Student: The target is the 20S proteasome alpha subunit 6 from Giardia: MSYDSDVATFSPTGKLNQITYAMEAPSFGSPSVGLASKDAVVLVAVRRQTTPLSSFQDKLFEVDKHIGICISGIYADAYKMLRLLRDECTEYTYVYDTPHPVGPLVAKLAEDAQARTQFWGYRPYGASLLIGGIDTRNNKQTPRLYVLSPNAVFKEYRAVSLGMGSQTINTHLKSHVDEYENASVERLIALALDSLGTGVKDCRPSEKNLSIGVLDRTTGGVLRILTKEEILPHIQRFELDNPLQDIDQDSDNLD

The starting nanobody is: QVQLQESGGGLVQAGGSLRLSCTTSGFIDNLYYMSWFRQAPGEEREFVGEIRAGSGSTRYADSVKGRFTISRDNAKNTFYLQMNSLKTEDTAVYYCARRLGLIVNPYDPDDYDPWGQGTQVTVSS

Co-folded model of the target and the binder:
């Protein structure tokens, strides 16, 4: 998408600008939200259509049966990161005959991302990943949720958003922080949609633009990407609880 | 905004006990964890333990588990670190700090704002 690399490679100030741009690029992408309970992780992404004739661009991807991601930022970088994750999971399963644990997988990708910030002539990845998965250890399945940022920092979250409007979305998520641990999958989806509704108007959840992935240890811990039929009741509840008229009034009344 | 102030440090003999206080200038709501860190000379700040402001649930570093207890008194806007069975390696400046509840792991000092100014604990043999 962006083609500013030539300017950035010839000066120290240009190198700092390229790092700053990489850190900012994910905030220009459409929003996604991840929420984790003791039993499940839910990934919810709003896809964006940039022209009336273009298809919606996918944001939610399977890494392995037990791991899904949402991407935000420069898609070429995100697709390279996705391939690295998939290859590592395949290799790990081949060598150890077990699913790759989520935290160490994210850490391996972070090491690659860190190398790109340290070597002259490379640029940081211009993408953030929202990574949800189920760890299996001693026959116990544990939901995990991580964000990997372009500066190679990764953190585990109970709930977090990426993309446009993430500051206001995260404020909504914070106000519900005590609810996530014991929430049902249904409640996690409701909280995710309500939080997305506080974001940018152009990215309001709808039946056409929404992707929902569920990782639930009580039903096997395998990523399920919801169908449009399964999404519809969630959107209907969201629209009832978040009417557009209130959002329009709030946006006209900044502060 | 919210300010944190530690107190209760001092000199104590090994095997002894000491209670530290962290007084807050305002209410710390259920969005946050309150944590204790310590820093020995020449070392990085080390996580000691945390308490969830809402639920009161606690977590401790392995090095202090079973010896240290964190509690709170909401009426006084104060969090406590009760330190029992003190060892010479517990000698450090102890800090209290606040972290958002959305972040799961307590170990990164960069996730905390604000910090107290610290109180010295010295354990003599």
């Amino acid at each position: 998408m962006s083609y500013d690399s030539d300017v950035a490679t010839f000066s120290p100030t240009g190198k700092l600008n390229q790092i700053t741009y990489a850190m900012e690029a994910p905030s220009f992408g459409s929003p996604s939200v991840g929420l984790a309970s003791k039993d499940a992780v839910v990934l919810v992404a709003v896809r964006r259509q940039t022209t009336p004739l273009s298809s919606f661009q996918d944001k939610l991807f399977e890494v392995d049966k037990h791991i899904g991601i949402c991407i935000s930022g420069i898609y070429a970088d995100a697709y390279k990161m996705l391939r690295l994750l998939r290859d590592e999971c395949t290799e790990y399963t081949y060598v150890y005959d077990t699913p790759h644990p989520v935290g160490p997988l994210v850490a391996k990708l972070a090491e690659d991302a860190q190398a790109r910030t340290q070597f002259w002539g490379y640029r940081p990845y211009g993408a953030s990943l929202l990574i949800g998965g189920i760890d299996t250890r001693n026959n116990k399945q544990t939901p995990r949720l991580y964000v990997l940022s372009p500066n190679a920092v990764f953190k585990e979250y109970r709930a977090v958003s990426l993309g446009m409007g993430s500051q206001t979305i995260n404020t909504h998520l914070k106000s519900h922080v005590d609810e996530y641990e014991n929430a049902s999958v249904e409640r996690l989806i409701a909280l995710a949609l309500d939080s997305l509704g506080t974001g940018v108007k152009d990215c309001r959840p709808s039946e056409k633009n929404l992707s929902i992935g569920v990782l639930d240890r009580t039903t096997g811990g395998v990523l399920r990407i919801l169908t449009k039929e399964e999404i519809l009741p969630h959107i209907q509840r969201f629209e009832l609880d978040n009417p557009l008229q209130d959002i329009d009034q709030d946006s006209d009344n900044l502060d | 905004q919210v300010q944190l102030q530690e107190s209760g440090g001092g000199l104590v003999q090994a095997g002894g006990s000491l209670r530290l206080s962290c007084t807050t200038s305002g209410f710390i709501d259920n969005l946050y964890y309150m944590s204790w860190f310590r820093q020995a000379p020449g070392e990085e700040r080390e996580f000691v333990g945390e308490i969830r402001a809402g639920s009161g649930s606690t977590r401790y570093a392995d090095s202090v588990k079973g010896r240290f207890t964190i509690s709170r008194d909401n009426a006084k806007n104060t969090f406590y670190l009760q330190m029992n069975s003190l060892k010479t390696e517990d000698t450090a400046v102890y800090y209290c700090a606040r972290r958002l509840g959305l972040i799961v792991n307590p170990y990164d000092p960069d996730d905390y704002d604000p910090w107290g100014q610290g109180t010295q604990v010295t354990v003599s043999s």

How does it sit?

Tutor: Structures and outcomes here are all computed, with each effect resting on a structure prediction model's interface score. Numbering is sequential along each chain, not by antibody convention.

In the binder's CDR3, L102 and V104 pair backbones with the target's R158 and E156, I103 lies against target Y157, and D108 and D111 form salt bridges with target K155. On a target helix, K174 meets the binder's L31, L100 and L102, while D178 pairs with binder R52. This is our first baseline.

Student: What happens with L to Y at position 100, L to A at 102, D to T at 108 and D to N at 111?

Tutor: That mutant is far inferior by the score and cannot be placed reliably. It removes both acidic partners of target K155 and shortens a leucine that reaches the helix, but no single replacement can be blamed.

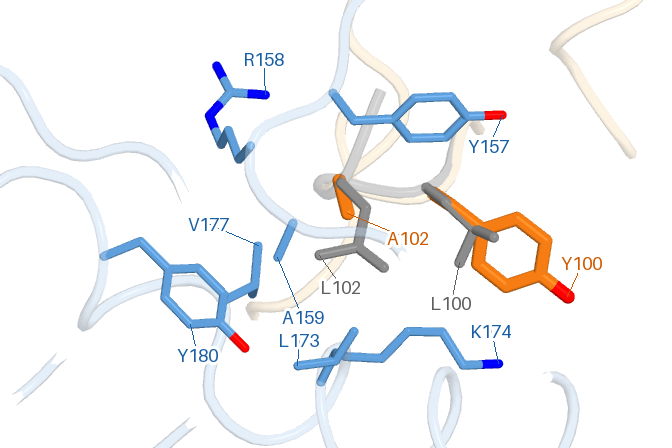
L to A at 102 and L to Y at 100 are overlaid on the baseline pose near target L173, K174 and V177, with old side chains gray, new ones orange and target residues blue. These views use one predicted model apiece and draw its polar contacts as dashes; the text follows the consensus of the predictions, so the two can differ.

Student: And L to Y at position 31?

Tutor: It is expected to be a much stronger binder and becomes the baseline. Either residue at this CDR1 site rests against target K174, and binder D108 loses its salt bridge, so the contacts don't explain the gain. Perhaps the ring covers the lysine better.

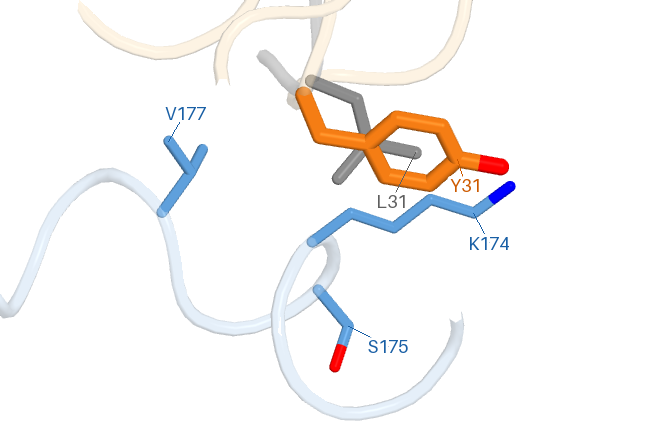
L to Y at 31 appears beside target K174, S175 and V177.

Student: What about D to N at position 111?

Tutor: By the score, it is inferior. Aspartate lies against target K155 and pairs with its charge, whereas neutral asparagine only grazes it. Their shapes are similar, so the lost charge is the likely cause.

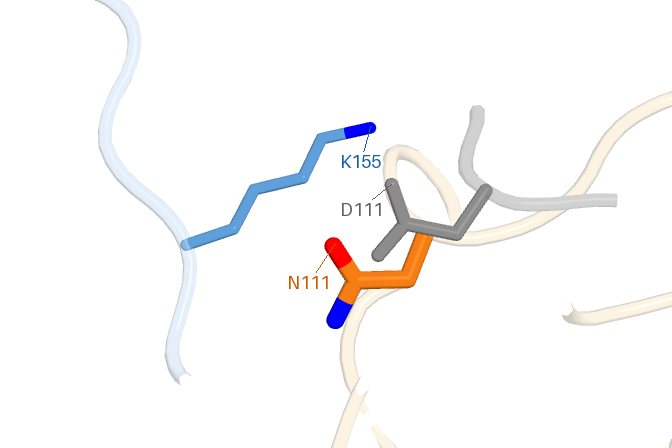
D to N at 111 is shown with target K155.

Student: And L to D at position 100?

Tutor: The score is essentially level, so the baseline keeps leucine. Aspartate still touches target K174 and adds a salt bridge, whose benefit may be offset by the cost of shedding water from both charges.

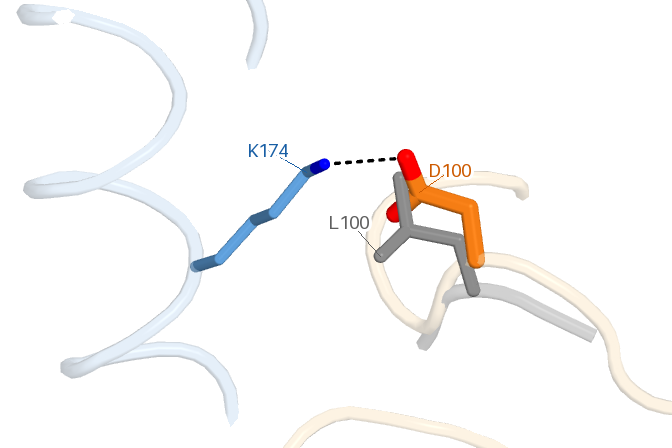
L to D at 100 is shown with target K174.

Student: Suppose we combine Y to L at position 31, Y to V at 33, S to D at 55 and G to A at 101?

Tutor: Expect a much weaker binder. Position 33 loses its hydrogen bond and packing with target R158, and 55 loses a faint touch on target D178. Position 101 trades its backbone bond to R158 for contact with target V177. Undoing the favorable tyrosine at 31 probably contributes.

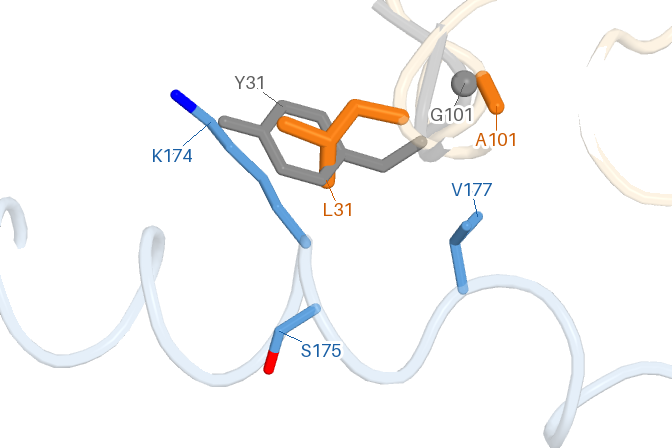
Y to L at 31 and G to A at 101 appear with target K174, S175 and V177.

Student: How about Y to E at position 31, R to V at 52, L to E at 102 and D to Q at 111?

Tutor: This mutant is far inferior by the score, with no dependable arrangement to inspect. The salt-bridge partners of target D178 and K155 are gone, and a charge at 102 plausibly suits the target's nonpolar A159, L173 and V177 poorly.

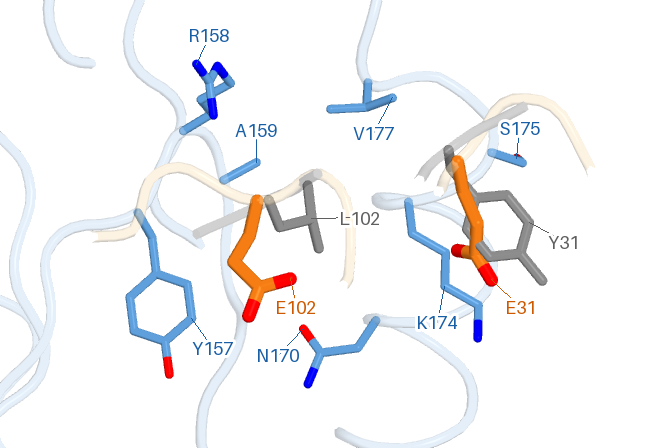
L to E at 102 and Y to E at 31 are overlaid on the baseline pose near target A159, K174 and V177.

Student: What does R to D at position 52 do alone?

Tutor: A much weaker binder is expected. This CDR2 arginine leans on target V177 and pairs with D178. Aspartate pairs with target K174 instead, and binder Y33 leaves target R158. Repulsion from D178 may be shifting the interface.

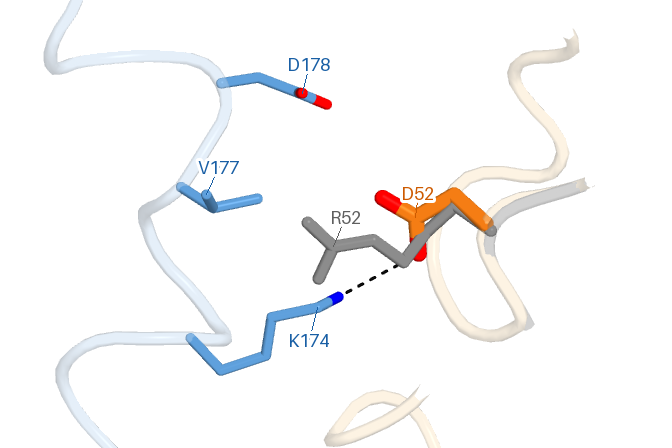
R to D at 52 appears near target K174, V177 and D178, with the old binder overlaid on the new pose.

Student: And Y to E at position 31, R to I at 52, I to E at 103 and V to H at 104?

Tutor: By the score it is far inferior, and its placement is uncertain. In the baseline, I103 and V104 both cover target Y157. Polar replacements may spoil that packing, though the loss of binder R52 could matter as much.

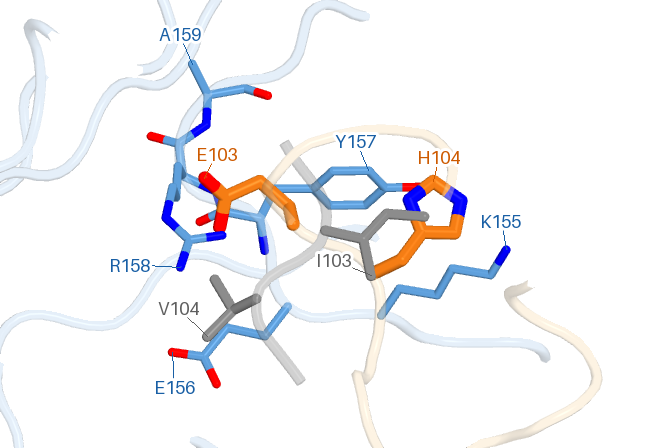
I to E at 103 and V to H at 104 are overlaid on the baseline pose along target E156, Y157 and R158.

Student: What about just L to F at position 102?

Tutor: It is expected to be a much weaker binder, and no trustworthy pose emerges. Leucine nestles among target A159, L173, K174 and V177. Phenylalanine is also hydrophobic, so its broad, rigid ring is probably the trouble.

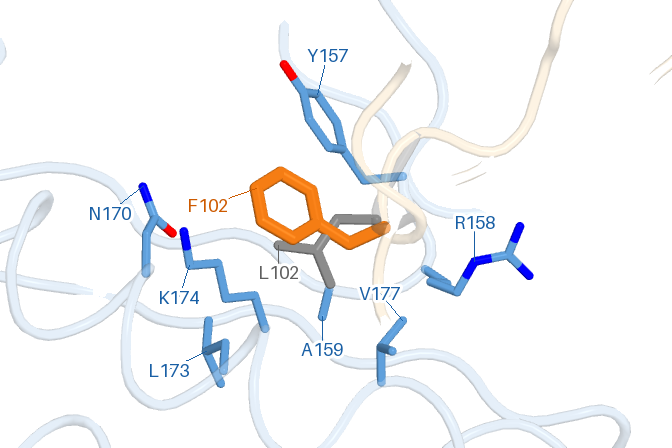
L to F at 102 is shown among target A159, L173, K174 and V177.

Student: Take R to D at position 52, G to V at 101, V to T at 104 and D to N at 111. How does that fare?

Tutor: It is far inferior by the score. The salt bridges to target D178 and K155 vanish, and the replacements at 52 and 111 each hurt alone. Binder V101 reaches target V177 and T104 keeps the backbone bond to target E156, but their own effects are hidden.

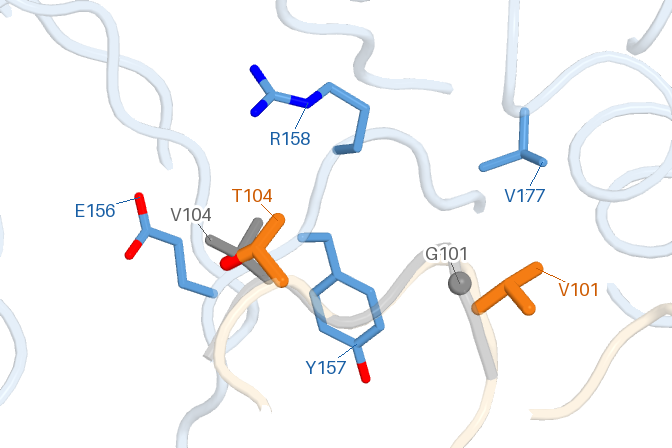
V to T at 104 and G to V at 101 appear with target E156, Y157, R158 and V177.

Student: And Y to F at position 31?

Tutor: This mutant is expected to be a weaker binder. The ring still meets target K174, while binder Y33 loses its packing against target R158. The tyrosine hydroxyl seems useful, although no contact shows why.

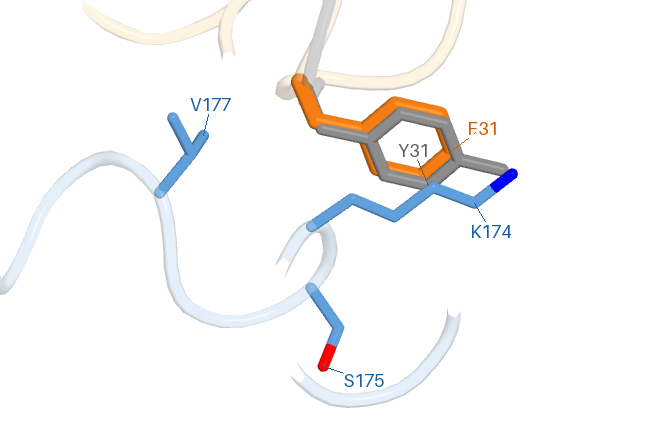
Y to F at 31 appears beside target K174, S175 and V177.

Student: What of L to D at position 100, G to I at 101, L to M at 102 and D to N at 111?

Tutor: It is superior by the score, and all four replacements enter the baseline. D100 forms a salt bridge with target K174. I101 keeps the backbone bond to target R158 and adds packing against K174 and V177. Flexible M102 retains leucine's contacts and also reaches target Y180. Together they apparently outweigh losing the salt bridge at 111.

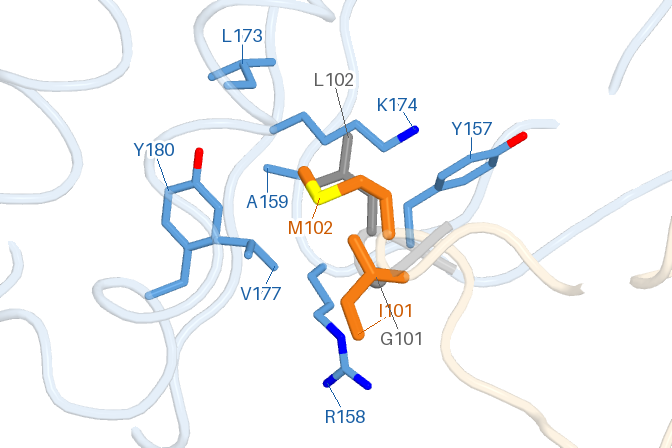
L to M at 102 and G to I at 101 are shown with target R158, K174, V177 and Y180.

Student: How about M to F at position 102 with I to T at 103?

Tutor: That pair is far inferior by the score. F102 keeps its backbone bond but exchanges target V177 and Y180 for Y157 and N170, while T103 still touches Y157. Phenylalanine's showing on its own makes it the likelier culprit.

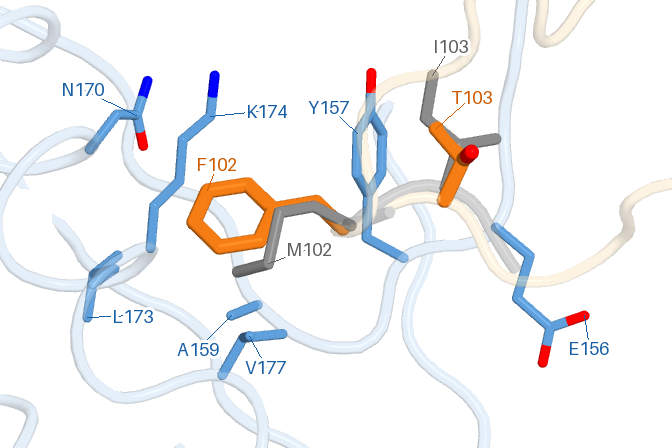
M to F at 102 and I to T at 103 appear with target Y157, N170 and V177.

Student: And Y to Q at position 31 with I to W at 101?

Tutor: The mutant is expected to be a stronger binder and becomes the baseline. Q31 gives up packing against target S175 and V177 but hydrogen bonds to the backbone of K174. W101 spreads over target R158, A159, V177 and Y180, while binder M102 leaves the latter two and gains target V160. Neither replacement can be credited separately.

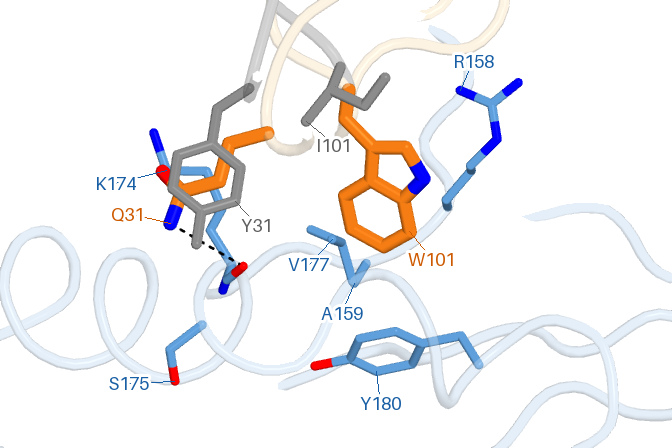
I to W at 101 and Y to Q at 31 are shown with target R158, K174, V177 and Y180.

Student: What about R to V at position 52, M to F at 102, I to E at 103 and V to F at 104?

Tutor: By the score it is far inferior, with no reliable docking. It removes the partner of target D178, returns the ring to 102 and alters both side chains lying on target Y157. Any of these could contribute.

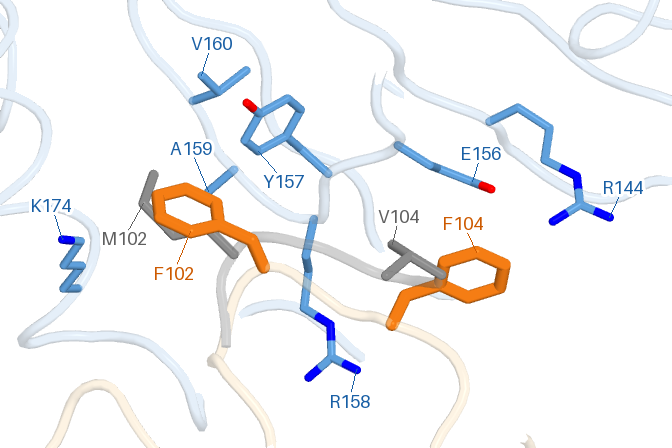
M to F at 102 and V to F at 104 appear with target E156, Y157, R158 and K174.

Student: Which design comes out best?

Tutor: The one carrying Q31, D100, W101, M102 and N111, which has a confidently modelled interface and is expected to be a much stronger binder than the start: QVQLQESGGGLVQAGGSLRLSCTTSGFIDNQYYMSWFRQAPGEEREFVGEIRAGSGSTRYADSVKGRFTISRDNAKNTFYLQMNSLKTEDTAVYYCARRDWMIVNPYDPDNYDPWGQGTQVTVSS

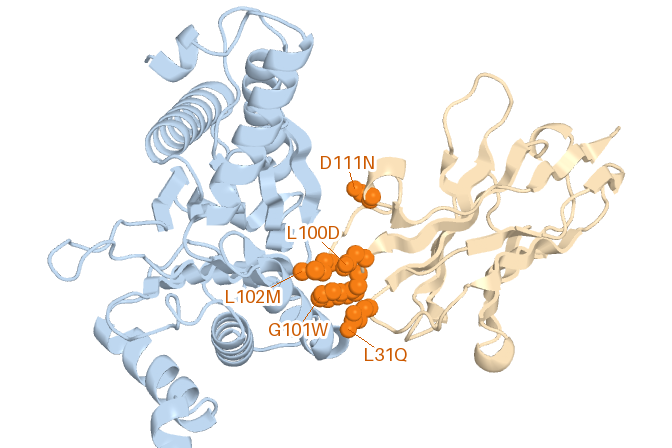
The whole final complex shows the target in pale blue and the binder in pale orange, with side chains that differ from the start as orange spheres.

Student: So what does this target want from a binder?

Tutor: The predictions favor a CDR3 whose backbone pairs with target E156 and R158, with hydrophobic side chains from 101 to 104: a large one such as tryptophan at 101, methionine or leucine at 102, then isoleucine and valine over target Y157. They also favor arginine at 52 opposite target D178 and, against target K174, tyrosine at 31 or glutamine together with W101. Position 100 accepts leucine or aspartate. Aspartate at 111 beats asparagine in isolation, though the best design does without it. The predictions argue against phenylalanine at 102 and aspartate at 52 and, less firmly because those replacements come only in combinations, against glutamate at 102 or 103 and losing binder Y33.